Sequence changes in a minibinder against a Bifidobacterium DUF4160 protein

The target was a DUF4160 domain-containing protein from Bifidobacterium.

Target sequence: MPEIFSFAGYSIYFTALDRDHGVHVHVAQGSRHDLARFVLNADGTVSLAHNKGGLSAKSIRRLQFFLTSNYGDVLAVWRMFFGDDYHFER

Starting binder sequence: SRFSFFRLFLRIVRETAPGFSFETREKFFRAFLKVYRKHFGPGYSFDQGSDSASPEEAERLFREILEHLPGDPRLARRFLRAMRRILREL

Modelled complex:
């Protein structure tokens, strides 16, 4: 399970199972996986899809800001793993 | 004539990687992160202004990436061929 980015003690990652889905990332912390999921939108914004790990509102805001600020790089790494035929759910 | 090391790496892998498994791409990315963090600092954000390199500096760093990969001479040759083509075009 590859960590793509690290931010504020969280790991941001893709999995092989993410292929052919809309561009999104998973959040982990230590051994706790899939704590939250963020979707990259076509308009350059990032939306929270779930927070099943119960991360604080502050942590979610910080993660969302980080991902939005690095949107182009997140997408570029997605394309490196899954190719140029990516799509957005929204 | 200085270029983002991160962006050059992504271009090289895209040229090298048709048909690579998710696991092989993960290995390249992990090796890249080791070299990136060592040379440009421990952060996980790919700031283009902070990771600039000349073509000569970038070549040395790309060869260092190969030092962190499990030995597969075909993969190494493909990566180096793509690297040379891209750096010649700069």
């Amino acid at each position: 399970m590859p960590e793509i980015f690290s931010f504020a003690g969280y790991s941001i990652y893709f999995t092989a199972l993410d292929r052919d889905h809309g561009v999104h990332v998973h959040v982990a912390q230590g051994s706790r996986h899939d704590l939250a999921r963020f979707v990259l939108n076509a308009d350059g914004t990032v939306s929270l899809a779930h927070n099943k790990g119960g991360l604080s509102a502050k942590s979610i805001r910080r993660l969302q800001f980080f991902l939005t600020s690095n949107y182009g790089d997140v997408l570029a790494v997605w394309r490196m793993f899954f190719g140029d035929d990516y799509h957005f759910e929204r | 004539s200085r270029f983002s090391f991160f962006r050059l790496f992504l271009r090289i892998v895209r040229e090298t990687a048709p048909g690579f498994s998710f696991e092989t791409r993960e290995k390249f990315f992990r090796a890249f992160l080791k070299v990136y963090r060592k040379h440009f600092g421990p952060g996980y954000s790919f700031d283009q202004g902070s990771d600039s390199a000349s073509p000569e500096e970038a070549e040395r760093l790309f060869r260092e990436i190969l030092e962190h990969l499990p030995g597969d001479p075909r993969l190494a040759r493909r990566f180096l061929r793509a690297m040379r083509r891209i750096l010649r075009e700069l």

All structures and binding effects described here were predicted by computation, and none was measured.

The first mutant, R25V+Y44N, used the starting binder as the template, the design to be changed and compared against. Arg25 had hydrogen-bonded to the backbone of target Met80 and packed against Phe81, while Tyr44 lay on target Phe5 and Ser6. By the model, binding was about as likely as before. Val25 packed against Met80 and Phe81, perhaps offsetting the lost hydrogen bond, and Asn44 only grazed the target. The template was retained.

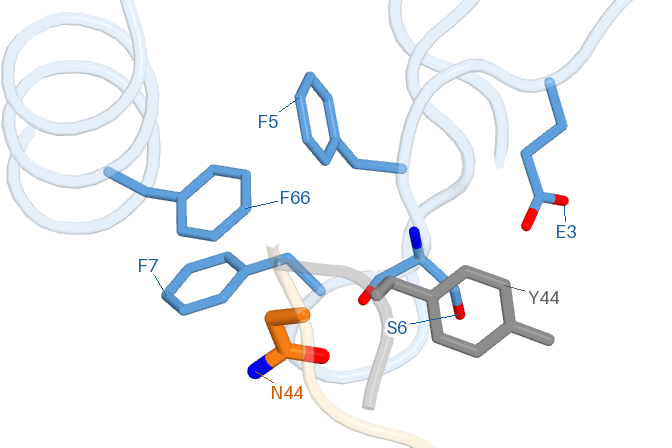
Y44N near target Phe5, Ser6 and Phe7, with the old side chain gray, the new one orange and target residues blue. Dashes in these pictures mark polar contacts in a single prediction; the text counts only contacts that most of the models share.

F9L+R14N altered helix 1, where Phe9 rested on target Met80 and Arg14 formed a salt bridge with target Asp84, close to the like-charged Arg79. This mutant was far less likely to bind, by the model. Leu9 made no stable contact, and the short, neutral Asn14 scarcely reached Arg79 or Asp84. Either the lost packing or the lost charge pair could have been responsible.

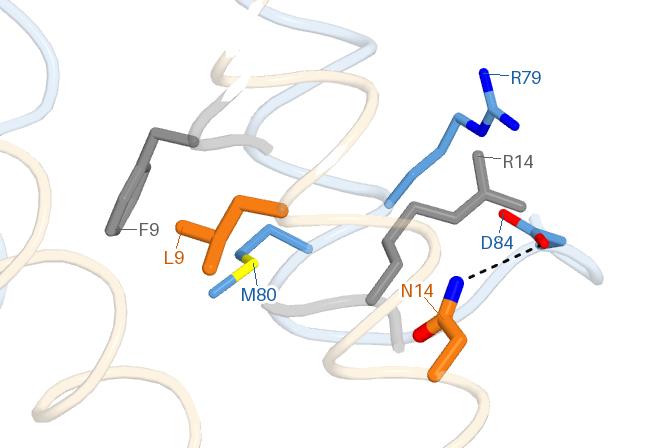
R14N and F9L near target Arg79, Met80 and Asp84.

In F9T+V13F, both original residues had packed against target Met80. The predicted likelihood of binding fell sharply. Phe13 still touched Met80, but Thr9 did not, and the binder's Arg7 lost its salt bridge to target Asp73. Moving the aromatic ring one turn along the helix may have shifted how the helix sat.

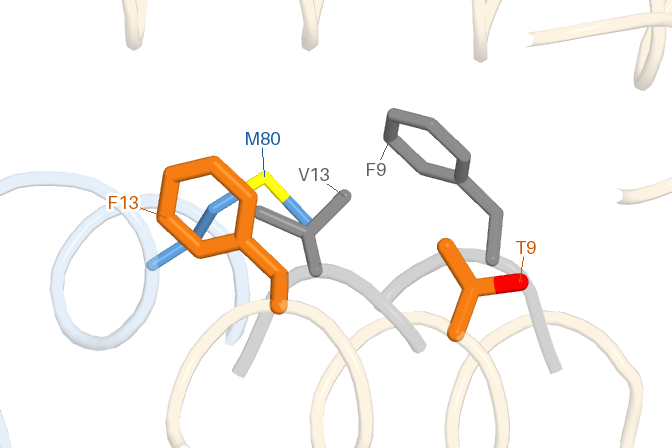
V13F and F9T beside target Met80.

F22V+E26I changed helix 2. Phe22 had nestled among target Pro2, Thr15, Ala16, Phe81 and Phe82, and Glu26 had touched Pro2. The model judged binding much less likely. Ile26 packed against Met1, Pro2 and Phe81, but Val22 merely brushed Phe81, suggesting that valine was too small for this largely hydrophobic pocket.

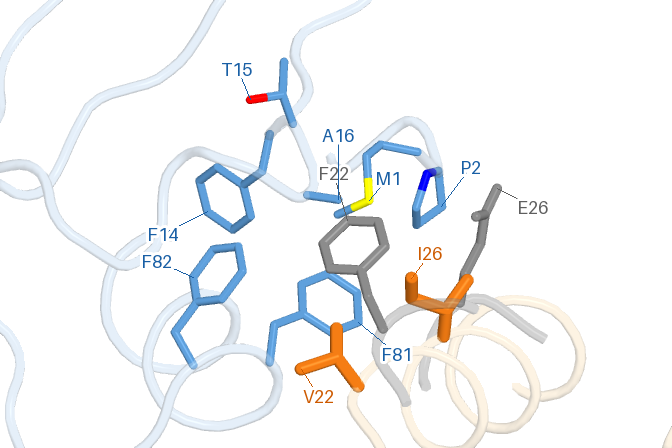
F22V and E26I with target Met1, Pro2, Ala16, Phe81 and Phe82.

F9R+L10Y replaced two neighbors that lay against target Met80, with Leu10 also touching Ala76. Binding became far less likely in the model, which could not place the binder with confidence. A charge and a bulkier ring may have suited this nonpolar patch poorly.

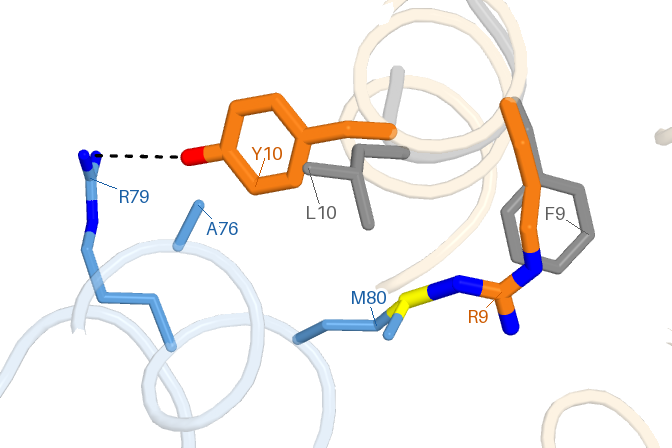
L10Y and F9R near target Ala76, Arg79 and Met80.

F9M+Y44R exchanged the rings that met target Met80 and the Phe5–Ser6 stretch, respectively. By the model, this mutant was much less likely to bind. No reliable bound arrangement emerged, so contacts could not show which change mattered.

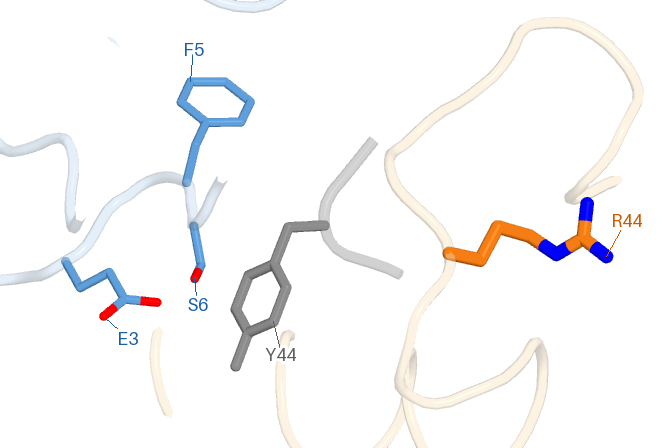
Y44R laid onto the template's pose, near target Glu3, Phe5 and Ser6.

F22L+L33M changed the pocket residue Phe22 along with Leu33, which lightly touched target Glu3 and Ile4. The model found the mutant less likely to bind. Leu22 kept Ala16, Phe81 and Phe82 and gained Met1, but lost Pro2 and Thr15; Met33 had no lasting contact. The binder's Phe29 also left target Val77. Leucine probably filled the pocket only partly.

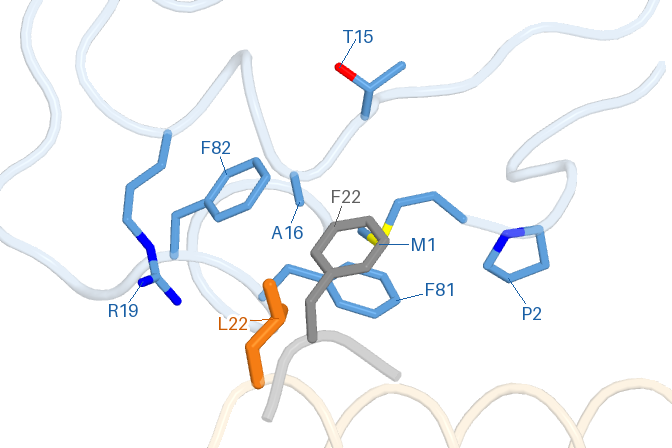
F22L among target Met1, Ala16, Phe81 and Phe82.

T24S+H68N involved residues in helices 2 and 3 that made no consistent contact with the target. The predicted chance of binding declined. Neither new residue reached the target, and although the binder's Tyr44 slipped off target Phe5, the contacts offered no clear explanation.

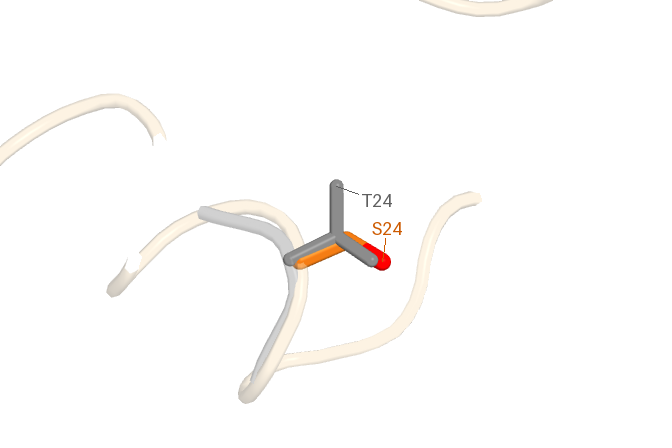
T24S, with no target residue close enough to be drawn.

F9Y+Y44R again changed the residues over target Met80 and Phe5–Ser6. Binding was far less likely, according to the model. Tyr9 retained Met80, Arg44 lay against target Phe66 instead, and the binder's Leu10 lost target Ala76. Keeping a ring on Met80 was thus not enough, though the added hydroxyl and the arginine could not be judged separately.

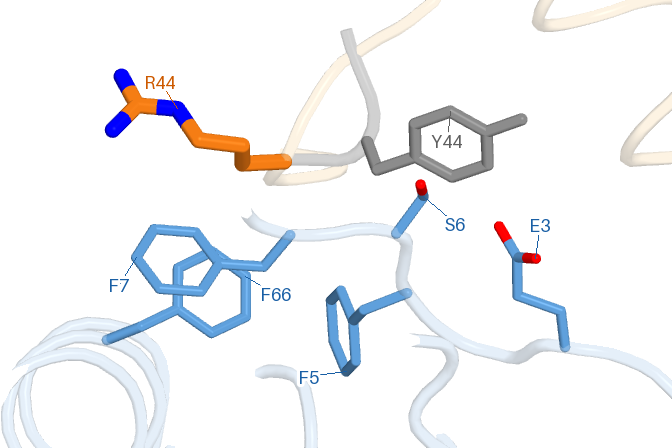
Y44R near target Phe5, Ser6, Phe7 and Phe66.

In F6K+R7Y, the original Phe6 had packed against target Asp73 and Val77, and Arg7 had formed a salt bridge with Asp73. The modelled likelihood of binding was essentially unchanged, and the template stayed. Lys6 took over the salt bridge, while Tyr7 hydrogen-bonded to Asp73 and packed against Ala76. The two positions appeared to have traded roles, preserving a positive charge beside the aspartate.

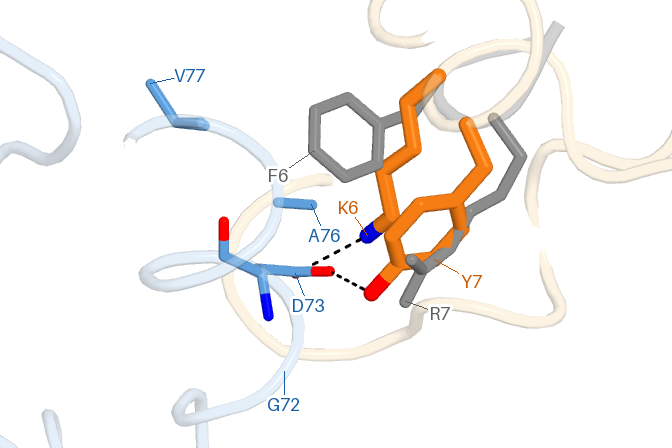
R7Y and F6K near target Asp73, Ala76 and Val77.

E26D+F29A shortened Glu26, which touched target Pro2, and Phe29, which lay among target Ile4, Val77, Met80 and Phe81. The model rated binding much less likely and found no dependable pose. Removing the ring probably left a hydrophobic gap, although Asp26 may have contributed.

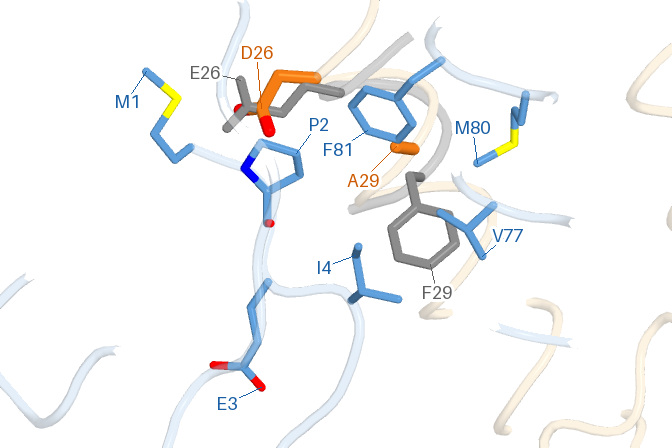
F29A and E26D with target Pro2, Ile4, Val77, Met80 and Phe81.

E26R+D47S changed Glu26, on target Pro2, and the loop residue Asp47, which had no stable target contact. This mutant was more likely to bind, by the model, and became the template. Arg26 packed against Met1 and Pro2. Ser47 formed hydrogen bonds with target Asp73, including through the backbone, as did the backbone of the binder's Phe46. Removing a negative charge may have let the loop approach Asp73, but the longer arginine could also have helped.

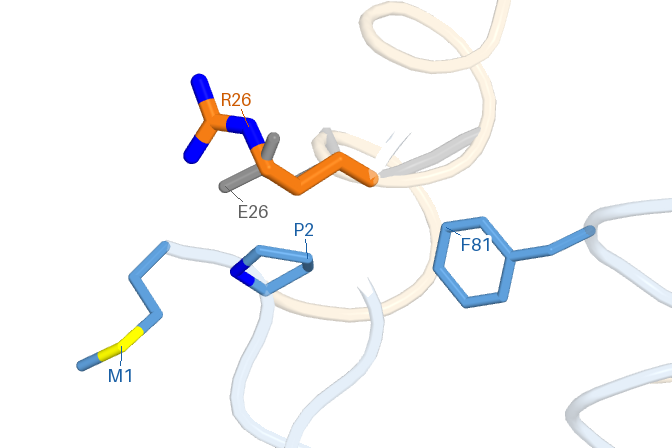
E26R beside target Met1, Pro2 and Phe81.

R25K+I86V was made on this new template. Arg25 packed against target Met80 and Phe81 and hydrogen-bonded to the Met80 backbone, whereas Ile86, in helix 4, had no regular target contact. The model made binding more likely again, and both changes were carried forward. Lys25 kept the packing and bonded to the backbones of both Met80 and Phe81, plausibly because its amine suited carbonyls near the end of the target helix. Val86 stayed off the interface, though an indirect effect remained possible.

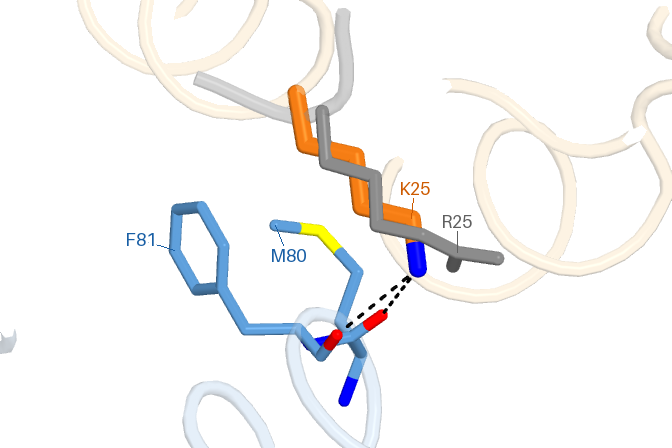
R25K beside target Met80 and Phe81.

R30M+F46L replaced Arg30, by then barely in reach of target Met1, and Phe46, which rested on target Phe5. By the model, the mutant was less likely to bind. Met30 only skimmed Pro2 and Glu3. Leu46 kept Phe5 and made a backbone hydrogen bond to Asp73, but the binder's Tyr44 lost target Ser6. Leucine may have supported the loop less well than a ring.

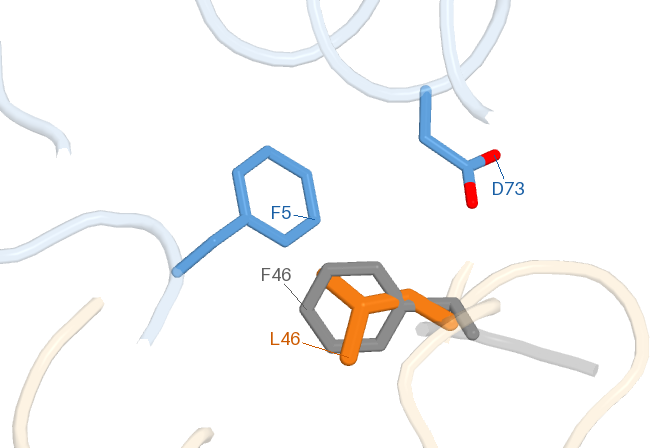
F46L near target Phe5 and Asp73.

In F9Q+R14K, Phe9 of the template only grazed target Met80, while Arg14 packed against it and paired with target Asp84. The predicted likelihood of binding dropped steeply. Gln9 made no stable contact, and Lys14 kept the salt bridge but lost Met80. Given its slight target contact, Phe9 may have mattered by supporting the binder's own fold.

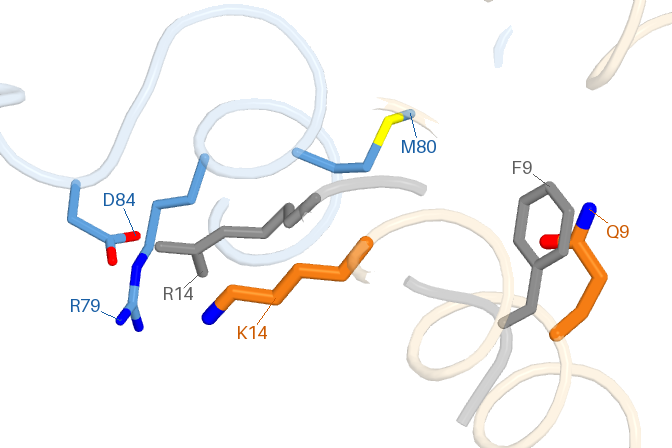
R14K and F9Q near target Arg79, Met80 and Asp84.

F22Q+F29M changed two rings on helix 2: Phe22, against target Thr15, Ala16, Phe81 and Phe82, and Phe29, against target Ile4 and Val77. The mutant was far less likely to bind in the model, and its placement was uncertain. Polar glutamine and flexible methionine presumably could not reproduce the aromatic packing.

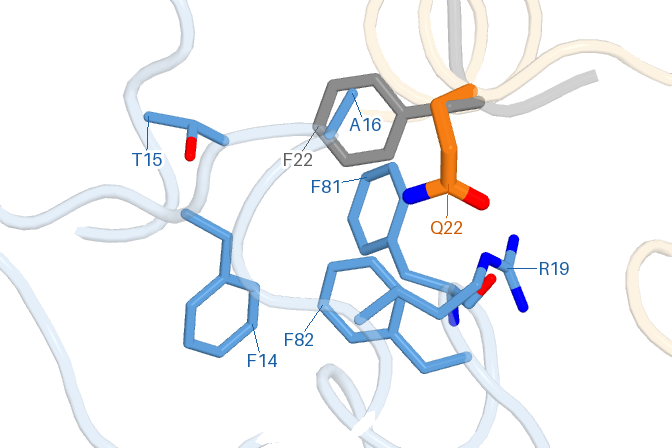
F22Q laid onto the template's pose, near target Thr15, Ala16, Phe81 and Phe82.

F6N+F9I replaced Phe6, on target Asp73 and Val77, and Phe9, at the edge of target Met80. The model put the chance of binding much lower. Neither new residue held a target contact, and the binder's Arg14 and Lys25 both lost Met80. The smaller side chains may have loosened helix 1 and disturbed the neighboring helix.

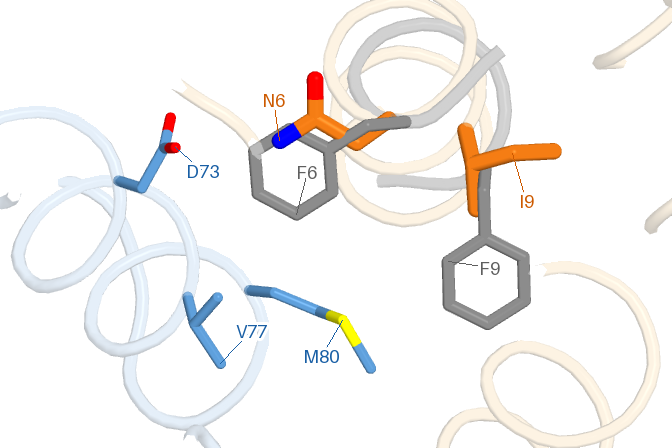
F6N and F9I near target Asp73, Val77 and Met80.

R14K+F46L combined changes at Arg14, which touched target Met80 and Asp84, and Phe46, on target Phe5. Binding was less likely, by the model. Lys14 preserved the salt bridge but not the Met80 packing, and Leu46 stayed on Phe5 while the binder's Tyr44 again lost target Ser6. Even these conservative changes seemed to cost useful packing.

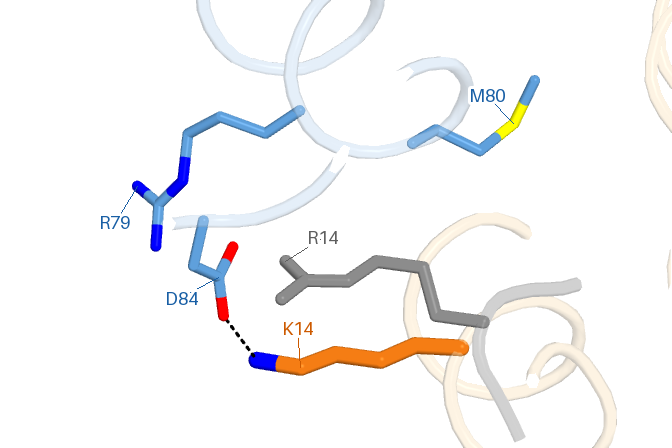
R14K near target Arg79, Met80 and Asp84.

Y44V+F46L changed the loop, where Tyr44 now lay against target Ser6, Phe7 and Phe66, and Phe46 against target Phe5. The model considered this mutant far less likely to bind. Leu46 kept Phe5, but Val44 had no lasting contact. Since replacing Tyr44 had been tolerated in R25V+Y44N, losing both rings together may have been the difficulty.

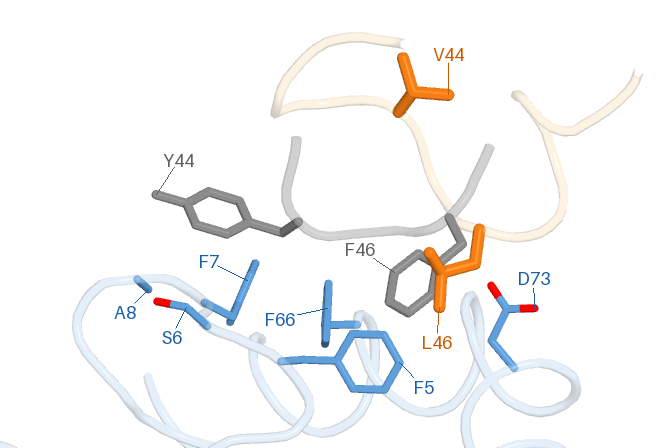
F46L and Y44V near target Phe5, Ser6, Phe7 and Phe66.

The best design overall carried R25K+E26R+D47S+I86V. By the model, it was far more likely to bind than the starting binder, and its interface was predicted with confidence.

Final binder sequence: SRFSFFRLFLRIVRETAPGFSFETKRKFFRAFLKVYRKHFGPGYSFSQGSDSASPEEAERLFREILEHLPGDPRLARRFLRAMRRVLREL

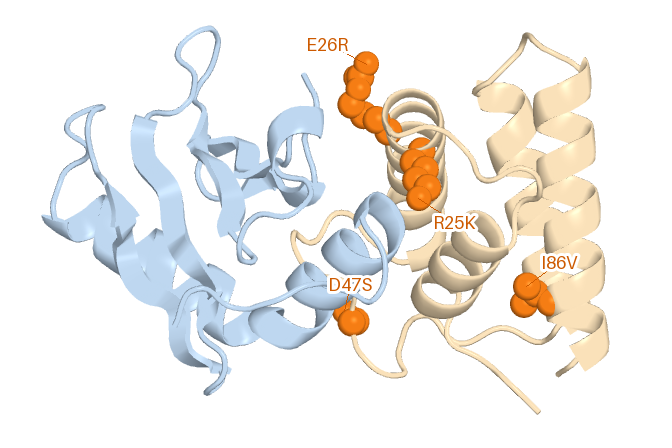
The final complex, with the target pale blue, the binder pale orange and side chains that differ from the start as orange spheres.

Because all changes were made in pairs, preferences at single positions remained inferences. The predictions favored hydrophobic coverage of the target helix bearing Ala76, Val77, Met80 and Phe81. On the binder, Leu10 and Val13 covered Met80, Phe29 lay against Ile4 and Val77, and Phe22 filled the pocket beside Phe81 and Phe82. In the loop, Tyr44 and Phe46 covered the target strand from Phe5 to Phe7.

Around this core, the predictions favored long, positive binder side chains: Arg14 paired with target Asp84, Lys25 at the Met80 and Phe81 backbone, Arg26 on Pro2 and Phe81, and Arg37 paired with Glu3. Near target Asp73, either Phe6 with Arg7 or Lys6 with Tyr7 was acceptable. Serine at binder position 47 accompanied a gain, although its hydrogen bonds were not among the final design's main contacts.

The predictions argued against smaller or polar residues at binder positions 22 and 29, lysine or asparagine at 14, and leucine at 46. They also favored keeping Phe9: despite its slight final contact with the target, every mutant that replaced it was predicted to be far less likely to bind.